User: The target is an ABM domain-containing protein from Hyphomonadaceae, and the binder is an antibody Fv. Where do they meet?

Target: MHHQRLFQRRGGTRNVLVTFDVKPEYTDALIEAFLDVTPDSRGAPGNIRFDLYQAIEAPNTLVLFERWENVAAHEAHLAQDYNAPVSAVMADALEEPLSPATRILAVDASE

Starting Fv: VH: QVQLVQSGAEVKKPGSSVKVSCKASGYTFTVYFIHWVRQAPGQGLEWMGWISAHDGDTQYNEKFKGRVTITADKSTSTAYMELSSLRSEDTAVYYCARERSGAYYWGQGTTVTVSS VL: DIQMTQSPSSLSASVGDRVTITCKASQNIGKMLAWYQQKPGKAPKSLISSANSLQSGVPSRFSGSGSGTDFTLTISSLQPEDFATYFCQQRYSTPKTFGQGTKVEIK

Modelled complex:
């Protein structure tokens, strides 16, 4: 009976998937750059999750899964200077320009 | 084997400028920020600013009100901090530091003495 | 600007004592807090990043905890080489302010 209201009450958290199609010669450097920024990304106010994955069948495809308590926390993170190692590598690293992040709803996340 | 080697001690008169160098080695200079921090005698640490060696972007502590200029030279892997209109309260040890993963690797420091 | 307040300003302790230093931020900084050790005449040395991540080569007697506004550095069994001044720094927003320092003296 009230299906739409269940999704509307979840408008607090910001959850995103970012997929990187990386040029083969940059994949290891981009992984290292993400490892460098992970401690601060996970320590930033409002972070719930910040996890990098590499596709087994397509090793030059990386996926970043992020959860933030709200949009403001996510946007504050994007503006942070600690992203510098990622920004430095990213300038030349992608096969195609980065697509907008996929925003996702946490239907039943363990955290 | 990261190293940050700073220029030698300086004695300056009030109203003049000082430019401290910080030569980096043992890592990819353009990937990580260089921060500048100073310490007056017997005092705490004071953050002055940072530079992105990649694109030259900077942020400064407003306390210095345009008296500080931070630059970087990619070809020599060297960062510079210039402080102008020196006053006696600018007497301090000036440190450069490379930031990675939330931690500083510090240079040895440069003593700047401002006296008449 | 985010203000960082350390307590105490100084302390004296014996070898083997447990020492606790606190740092309070004027606003939520998450875990974006670092701890430094500085010995007289030397550059500071990074001890802990991200509130609780021990830096390489730092003895395991050092630990950090906290999140948000309240942070603690603990030395579980004080050693003679731990005589130093300790600083916290918030790394969340510019200016990246430091606490005023805590001087630890060995009795």

Expert: The site is mostly helical. One target stretch runs from acidic Glu32, Asp36 and Asp40 to Gly43, Ala44 and Pro45; another includes Gln80, Asp81, Tyr82, Pro85 and several alanines. Binder residues are marked heavy or light, unmarked residues are the target's, and numbering is sequential along each chain.

All structures and binding changes here are computed predictions, unconfirmed by measurement. Each step alters the template, meaning the best design so far.

User: What do light p.Asn28Ser and p.Met32Lys do?

Expert: Light Asn28 rests on target Pro45, and light Met32 against Asp40, Ala44 and Tyr82. Predicted binding is greatly reduced, so the starting design remains the template. No reliable pose emerges. Lysine may be poorly suited to this partly nonpolar patch, but either substitution could be responsible.

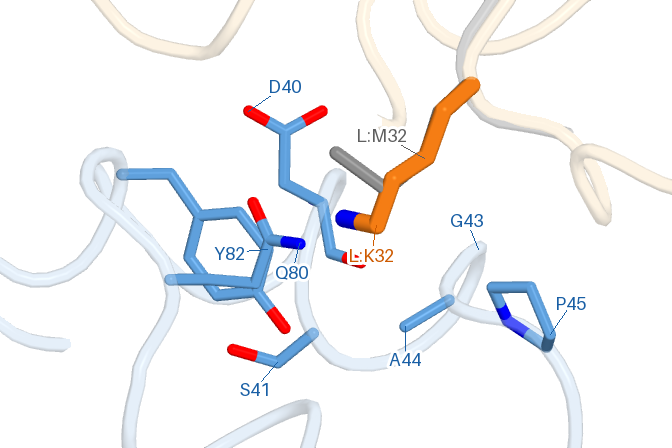
Light p.Met32Lys overlaid on the earlier pose near target Asp40, Ala44 and Tyr82, with the old side chain gray, the new orange and the target blue. In every panel, a dashed line is a polar contact in that particular model; the description keeps to bonds found in a majority of the models.

User: How about light p.Gly30Arg with p.Arg91Lys?

Expert: Light Gly30 grazes Gly43 and Pro45, while light Arg91 forms a salt bridge with Asp40. The modelled interaction gets much weaker, and the pair is dropped. The variant cannot be placed with confidence. Arginine might crowd the target loop, or lysine might not reproduce the bridge.

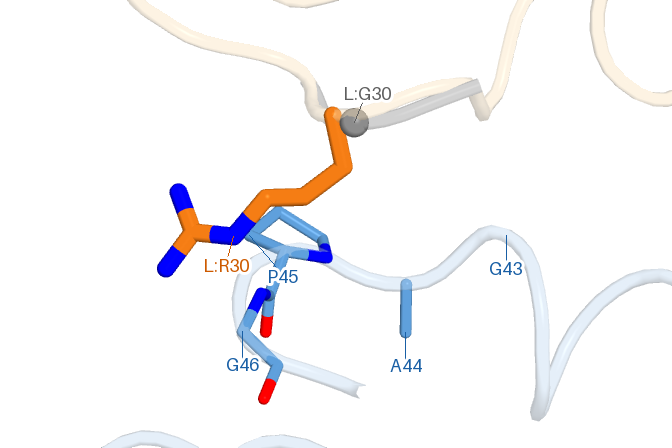
Light p.Gly30Arg overlaid on the earlier pose beside target Gly43 and Pro45.

User: And light p.Gly30Met with p.Ser50Tyr?

Expert: Both original residues make only faint contact, light Gly30 with Gly43 and Pro45, light Ser50 with Pro39 and Asp40. The pair is computed to be strongly unfavorable, and the template stands. The pose is too uncertain to read, though the larger side chains may lack room.

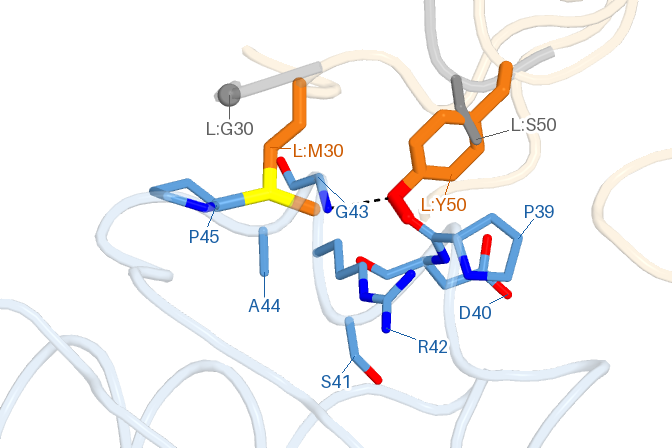
Light p.Ser50Tyr and p.Gly30Met near target Pro39, Asp40, Gly43 and Pro45.

User: What follows from heavy p.Tyr104Trp and light p.Lys96Tyr?

Expert: Heavy Tyr104 has no stable target contact; light Lys96 makes a salt bridge to Asp81. This step is expected to reduce affinity and is not kept. Heavy Trp104 stays uninvolved, light Tyr96 only brushes Asp81, and heavy Ser101 loses its hydrogen bond to the Asp36 backbone. The missing charge pair is a likely cause.

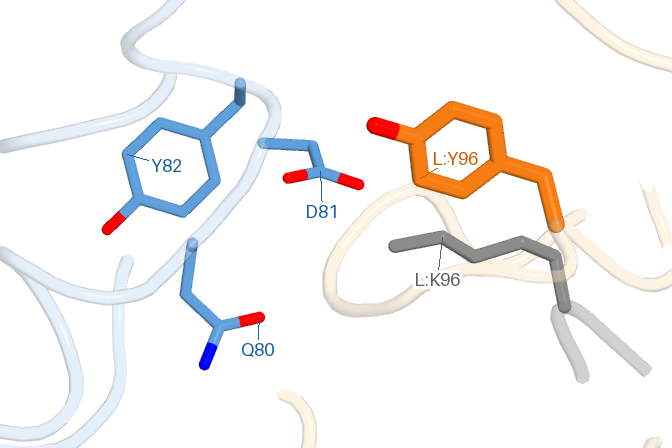
Light p.Lys96Tyr beside target Gln80, Asp81 and Tyr82.

User: What about heavy p.Tyr32Gln with light p.Met32Ile?

Expert: Heavy Tyr32 hydrogen-bonds to Asp36 and lies against it and Pro85; light Met32 meets Asp40, Ala44 and Tyr82. Predicted binding is greatly improved, making this the template. Heavy Gln32 has no steady contact, while light Ile32 keeps methionine's partners and adds Gly43. Other contacts rearrange, with heavy His54 gaining a hydrogen bond to the Ala88 backbone. Branched isoleucine may fit more snugly, but its contribution is not isolated.

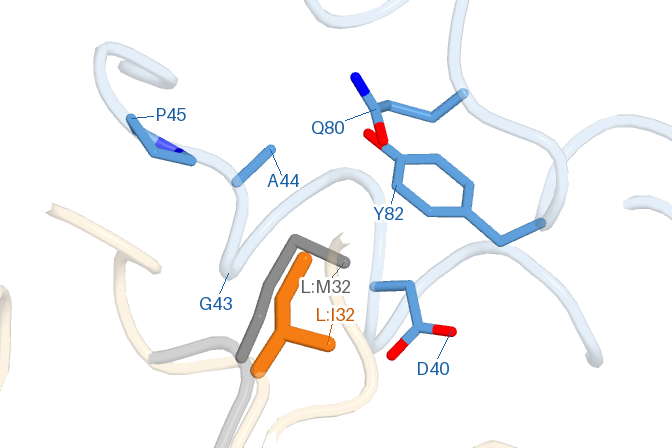
Light p.Met32Ile among target Asp40, Gly43, Ala44 and Tyr82.

User: How do heavy p.Glu99Pro and p.Gly102Glu fare?

Expert: Heavy Glu99 sits near the similarly charged Asp40, and heavy Gly102 skims Asp36 and Asp40. The modelled interaction gets far weaker, so neither stays. Heavy Pro99 hardly reaches Asp36, heavy Glu102 meets Pro39, and heavy Trp50 and Ser101 lose their hydrogen bonds. Proline may distort the loop, while the new glutamate puts negative charge back beside an acidic helix.

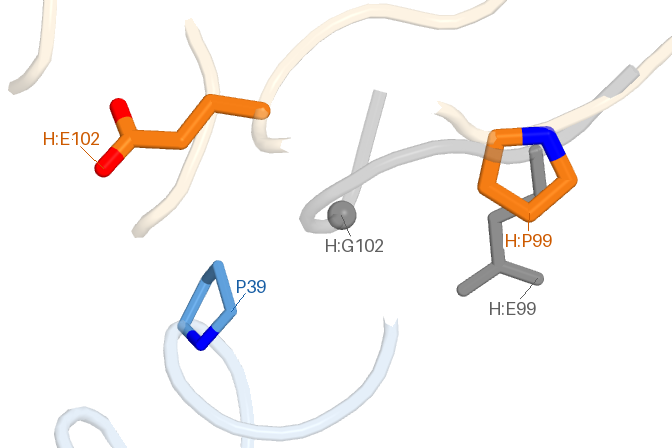
Heavy p.Gly102Glu and p.Glu99Pro near target Pro39, with the old binder overlaid on the new pose.

User: And light p.Ile32Val with p.Ser93Met?

Expert: Light Ile32 covers Asp40, Gly43, Ala44 and Tyr82; light Ser93 just reaches Gln80. Predicted binding is reduced, and the template holds. Light Val32 loses Ala44 and Tyr82, probably because it is shorter, and light Met93 adds no contact in return.

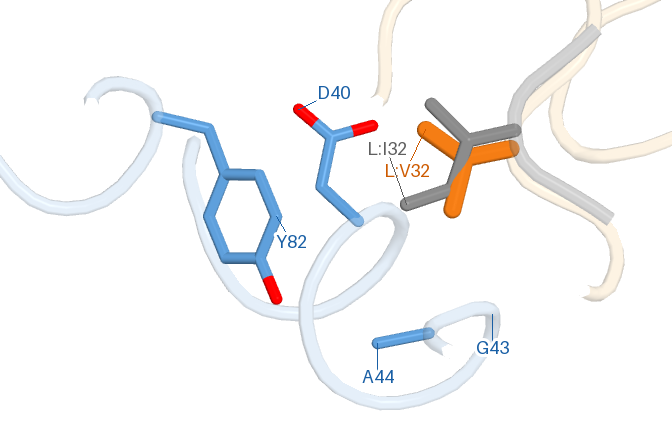
Light p.Ile32Val facing target Asp40, Gly43, Ala44 and Tyr82.

User: What happens with heavy p.Phe33Asp and light p.Ile32Met?

Expert: Heavy Phe33 lies against Tyr82, Ala84 and Pro85, and light Ile32 on the patch around Gly43. Computed to be highly unfavorable, the pair is discarded. Heavy Asp33 finds no lasting partner, and light Met32 gives up Gly43. Repulsion between the new aspartate and target Asp81 is a plausible contributor.

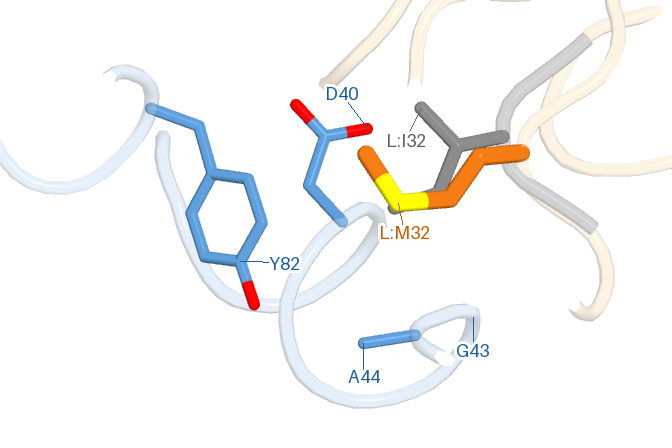
Light p.Ile32Met beside target Asp40, Gly43, Ala44 and Tyr82.

User: What of light p.Asn28Thr and p.Tyr92His?

Expert: Both original residues touch Pro45, and light Tyr92 also touches Gln80. The step is expected to reduce affinity sharply and is set aside. Light Thr28 scarcely meets Pro45, light His92 retains only Pro45, and heavy Trp50 and light Thr94 lose hydrogen bonds to Asp81. Thinner packing here may loosen the neighboring contacts.

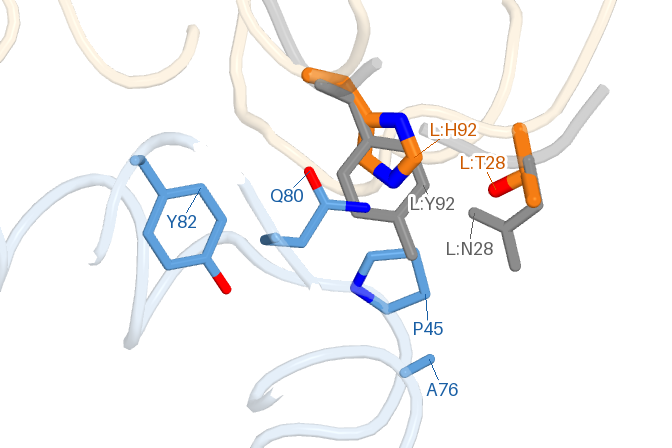
Light p.Tyr92His and p.Asn28Thr near target Pro45 and Gln80.

User: How about heavy p.Asp55Arg with light p.Arg91Leu?

Expert: Heavy Asp55 contacts Ala88, and light Arg91 pairs with Asp40. The modelled interaction gets weaker, leaving the template as it is. Heavy Arg55 spans target Ala88 and Ala91, but light Leu91 merely grazes Tyr82. The extra packing probably cannot repay the lost salt bridge.

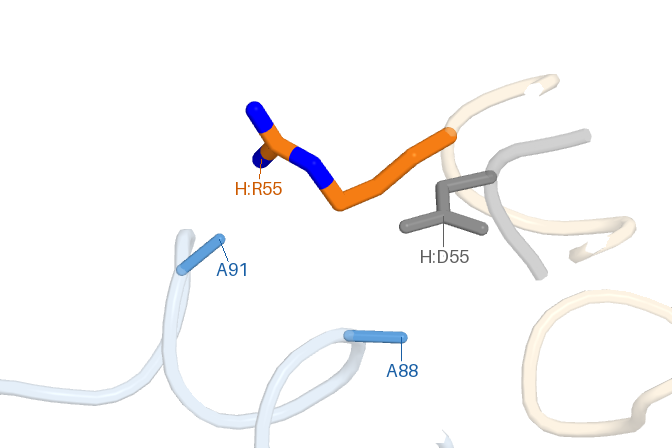
Heavy p.Asp55Arg beside target Ala88 and Ala91.

User: And heavy p.Phe33Asn with light p.Tyr92Leu?

Expert: Heavy Phe33 covers Tyr82, Ala84 and Pro85; light Tyr92 leans on Pro45 and Gln80. This pair is computed to be favorable, and both enter the template. Heavy Asn33 hydrogen-bonds to the Asp81 backbone, while light Leu92 keeps Pro45 and bonds to Gln80 through its own backbone. These bonds may outweigh those lost by heavy His54 and light Thr94, though the credit cannot be divided.

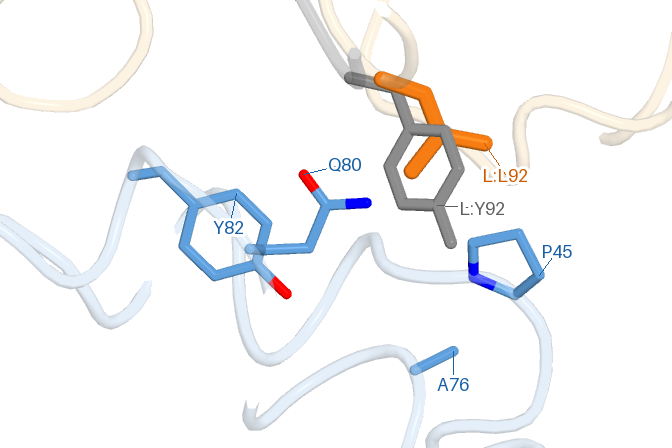
Light p.Tyr92Leu among target Pro45, Ala76, Gln80 and Tyr82.

User: What do heavy p.Gln32Tyr and light p.Leu92Trp do?

Expert: Heavy Gln32 only brushes Asp36, and light Leu92 engages Pro45 and Gln80. Together the substitutions are expected to enhance affinity, and both are carried forward. Heavy Tyr32 regains Pro85 and its Asp36 hydrogen bond, and heavy Arg100 gains a salt bridge to Asp36. Light Trp92 keeps the backbone bond and spreads over Ala44, Pro45, Ala76 and Gln80, although light Ile32 loses Tyr82. Both the broad indole ring and the fuller Asp36 network plausibly help.

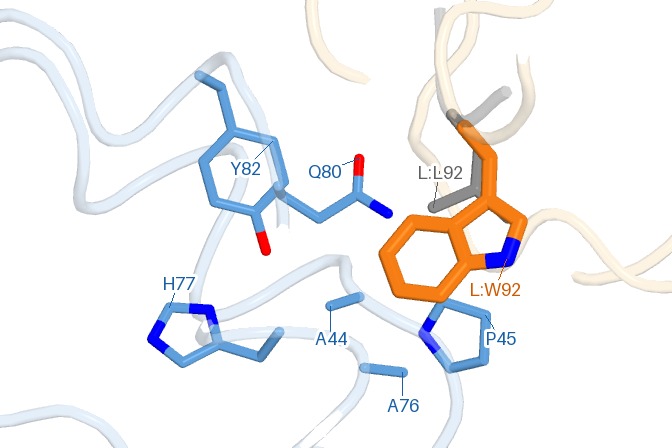
Light p.Leu92Trp among target Ala44, Pro45, Ala76 and Gln80.

User: What about heavy p.Asn33Leu with light p.Ile32Met?

Expert: Heavy Asn33 bonds to the Asp81 backbone; light Ile32 touches Asp40, Gly43 and Ala44. Predicted binding is essentially unchanged, so the template stays. Heavy Leu33 rests on Asp81 and Ala84, and light Met32 trades Ala44 for Tyr82. New packing may offset the lost hydrogen bonding.

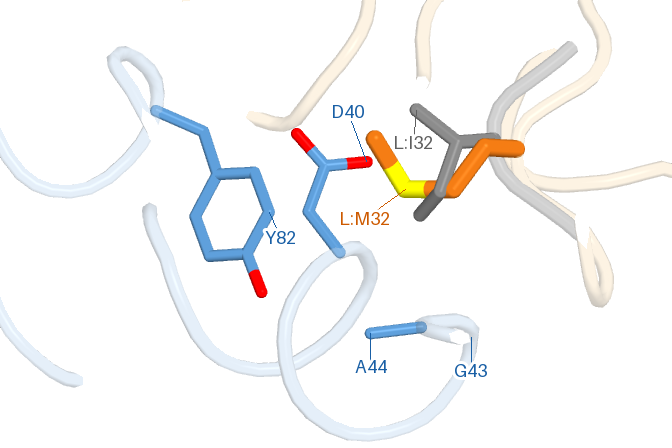
Light p.Ile32Met near target Asp40, Gly43, Ala44 and Tyr82.

User: How do heavy p.His54Tyr and light p.Trp92Tyr fare?

Expert: Heavy His54 sits on Ala88, and light Trp92 spans Ala44, Pro45, Ala76 and Gln80. The modelled interaction gets weaker, and neither is adopted. The pose shifts: heavy Tyr54 adds Val89 and a hydrogen bond to target Asp92, while light Tyr92 meets Pro45, Gln80 and Tyr82. Heavy Tyr32 loses Pro85 and its bond to Asp36, so the new contacts may come at the expense of better ones.

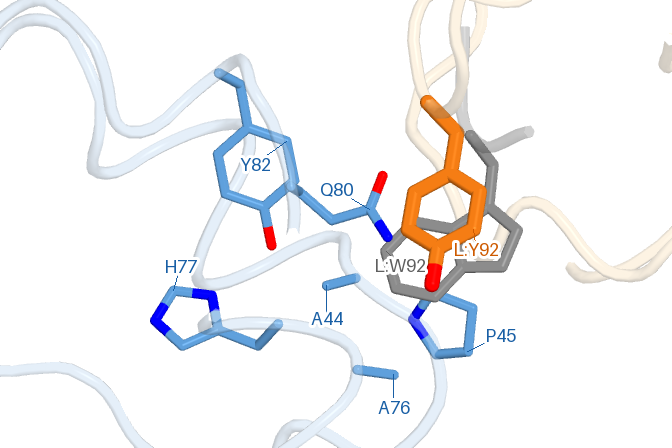
Light p.Trp92Tyr beside target Pro45, Ala76, Gln80 and Tyr82.

User: And heavy p.Thr30Phe with p.Asn33His?

Expert: Heavy Thr30 skims Ala88, and heavy Asn33 bonds to the Asp81 backbone. The step is computed to be about neutral and is not retained. Heavy Phe30 settles against Ala88, and heavy His33 against Asp81 and Ala84. Again, packing seems able to replace the hydrogen bond.

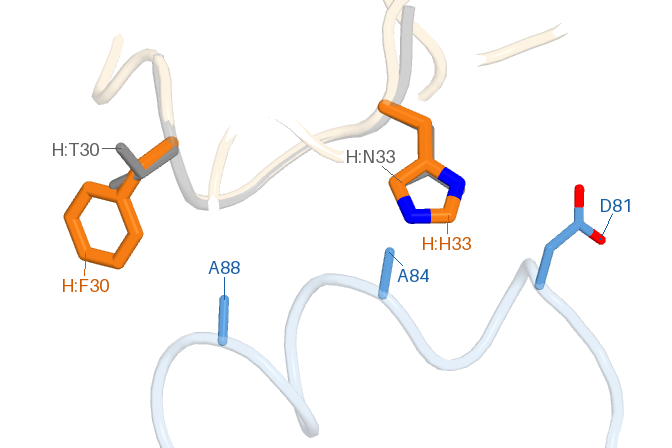
Heavy p.Asn33His and p.Thr30Phe with target Asp81, Ala84 and Ala88.

User: What comes of light p.Ile32Met and p.Arg91Gln?

Expert: Light Ile32 contacts Asp40, Gly43 and Ala44, while light Arg91 bridges to Asp40. Predicted binding is reduced, and the template stands. Light Met32 adds Tyr82, but light Gln91 only brushes Gln80, and heavy Ser101 loses a hydrogen bond to Asp36. Since methionine appears tolerated alongside heavy Leu33, the missing salt bridge is the likelier cause.

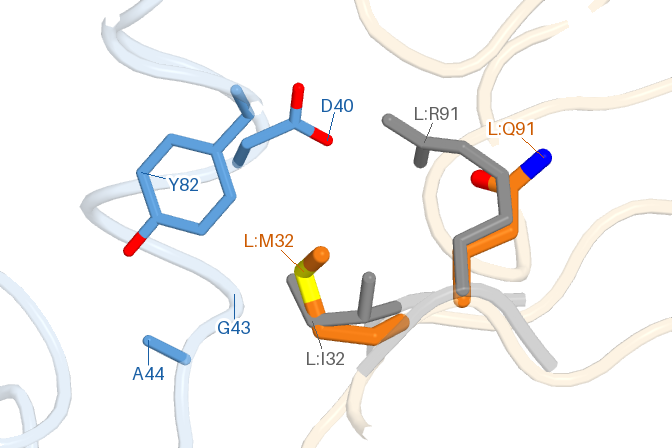
Light p.Ile32Met and p.Arg91Gln near target Asp40, Gly43, Ala44 and Tyr82.

User: What about heavy p.Val31Ser with light p.Ile32Val?

Expert: Heavy Val31 rests on Pro85, and light Ile32 on Asp40, Gly43 and Ala44. The pair is expected to reduce affinity greatly and is dropped. Both replacements make only glancing contact, suggesting that smaller side chains leave gaps on both target stretches.

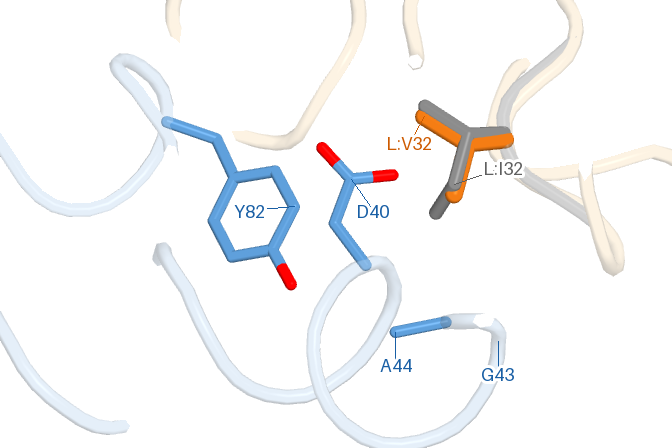
Light p.Ile32Val opposite target Asp40, Gly43, Ala44 and Tyr82.

User: And heavy p.Trp50His with light p.Ser50Ile?

Expert: Heavy Trp50 touches and hydrogen-bonds to Asp81; light Ser50 touches Pro39 and bonds to Asp40. Predicted binding is about the same, so the template remains. Heavy His50 still lies against Asp81, and light Ile50 against Pro39 and Asp40. Both hydrogen bonds disappear, and the contacts do not clearly explain why that costs so little.

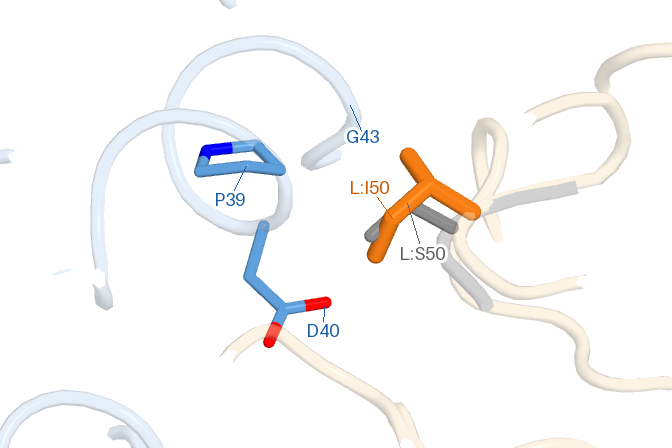
Light p.Ser50Ile beside target Pro39, Asp40 and Gly43.

User: Which design comes out best, and what does this target want?

Expert: The best carries heavy p.Phe33Asn with light p.Met32Ile and p.Tyr92Trp, and its predicted binding is greatly improved over the start, with a confidently modelled interface.

Its sequence: VH: QVQLVQSGAEVKKPGSSVKVSCKASGYTFTVYNIHWVRQAPGQGLEWMGWISAHDGDTQYNEKFKGRVTITADKSTSTAYMELSSLRSEDTAVYYCARERSGAYYWGQGTTVTVSS VL: DIQMTQSPSSLSASVGDRVTITCKASQNIGKILAWYQQKPGKAPKSLISSANSLQSGVPSRFSGSGSGTDFTLTISSLQPEDFATYFCQQRWSTPKTFGQGTKVEIK

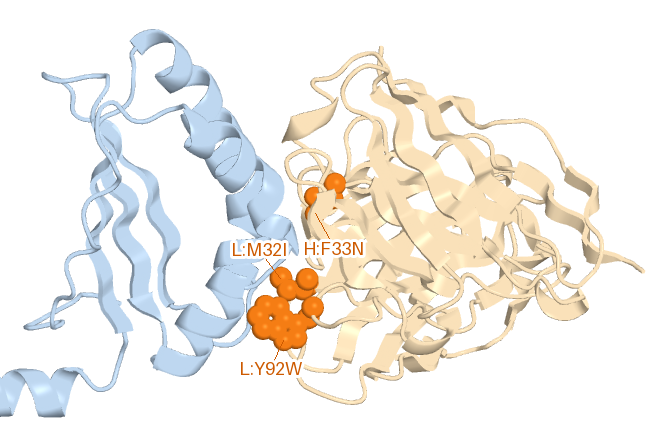
The whole final complex, with the target pale blue, the binder pale orange and side chains that differ from the start as orange spheres.

Because substitutions come in pairs, preferences at single positions are inferences. The predictions favor positive charges facing the target's acids: heavy Arg100 at Glu32 and Asp36, light Arg91 at Asp40, and light Lys96 at Asp81, with heavy Tyr32 and Ser101 hydrogen-bonding to Asp36. They also favor close nonpolar packing, from light Trp92 over Pro45, isoleucine or perhaps methionine at light position 32, and heavy Val31 on Pro85. Heavy position 33 appears to accept asparagine, leucine or histidine.

They argue against replacing light Arg91, even with lysine, or light Lys96, and against valine or lysine at light position 32, bulk at light Gly30, and new acidic side chains at heavy positions 33 and 102.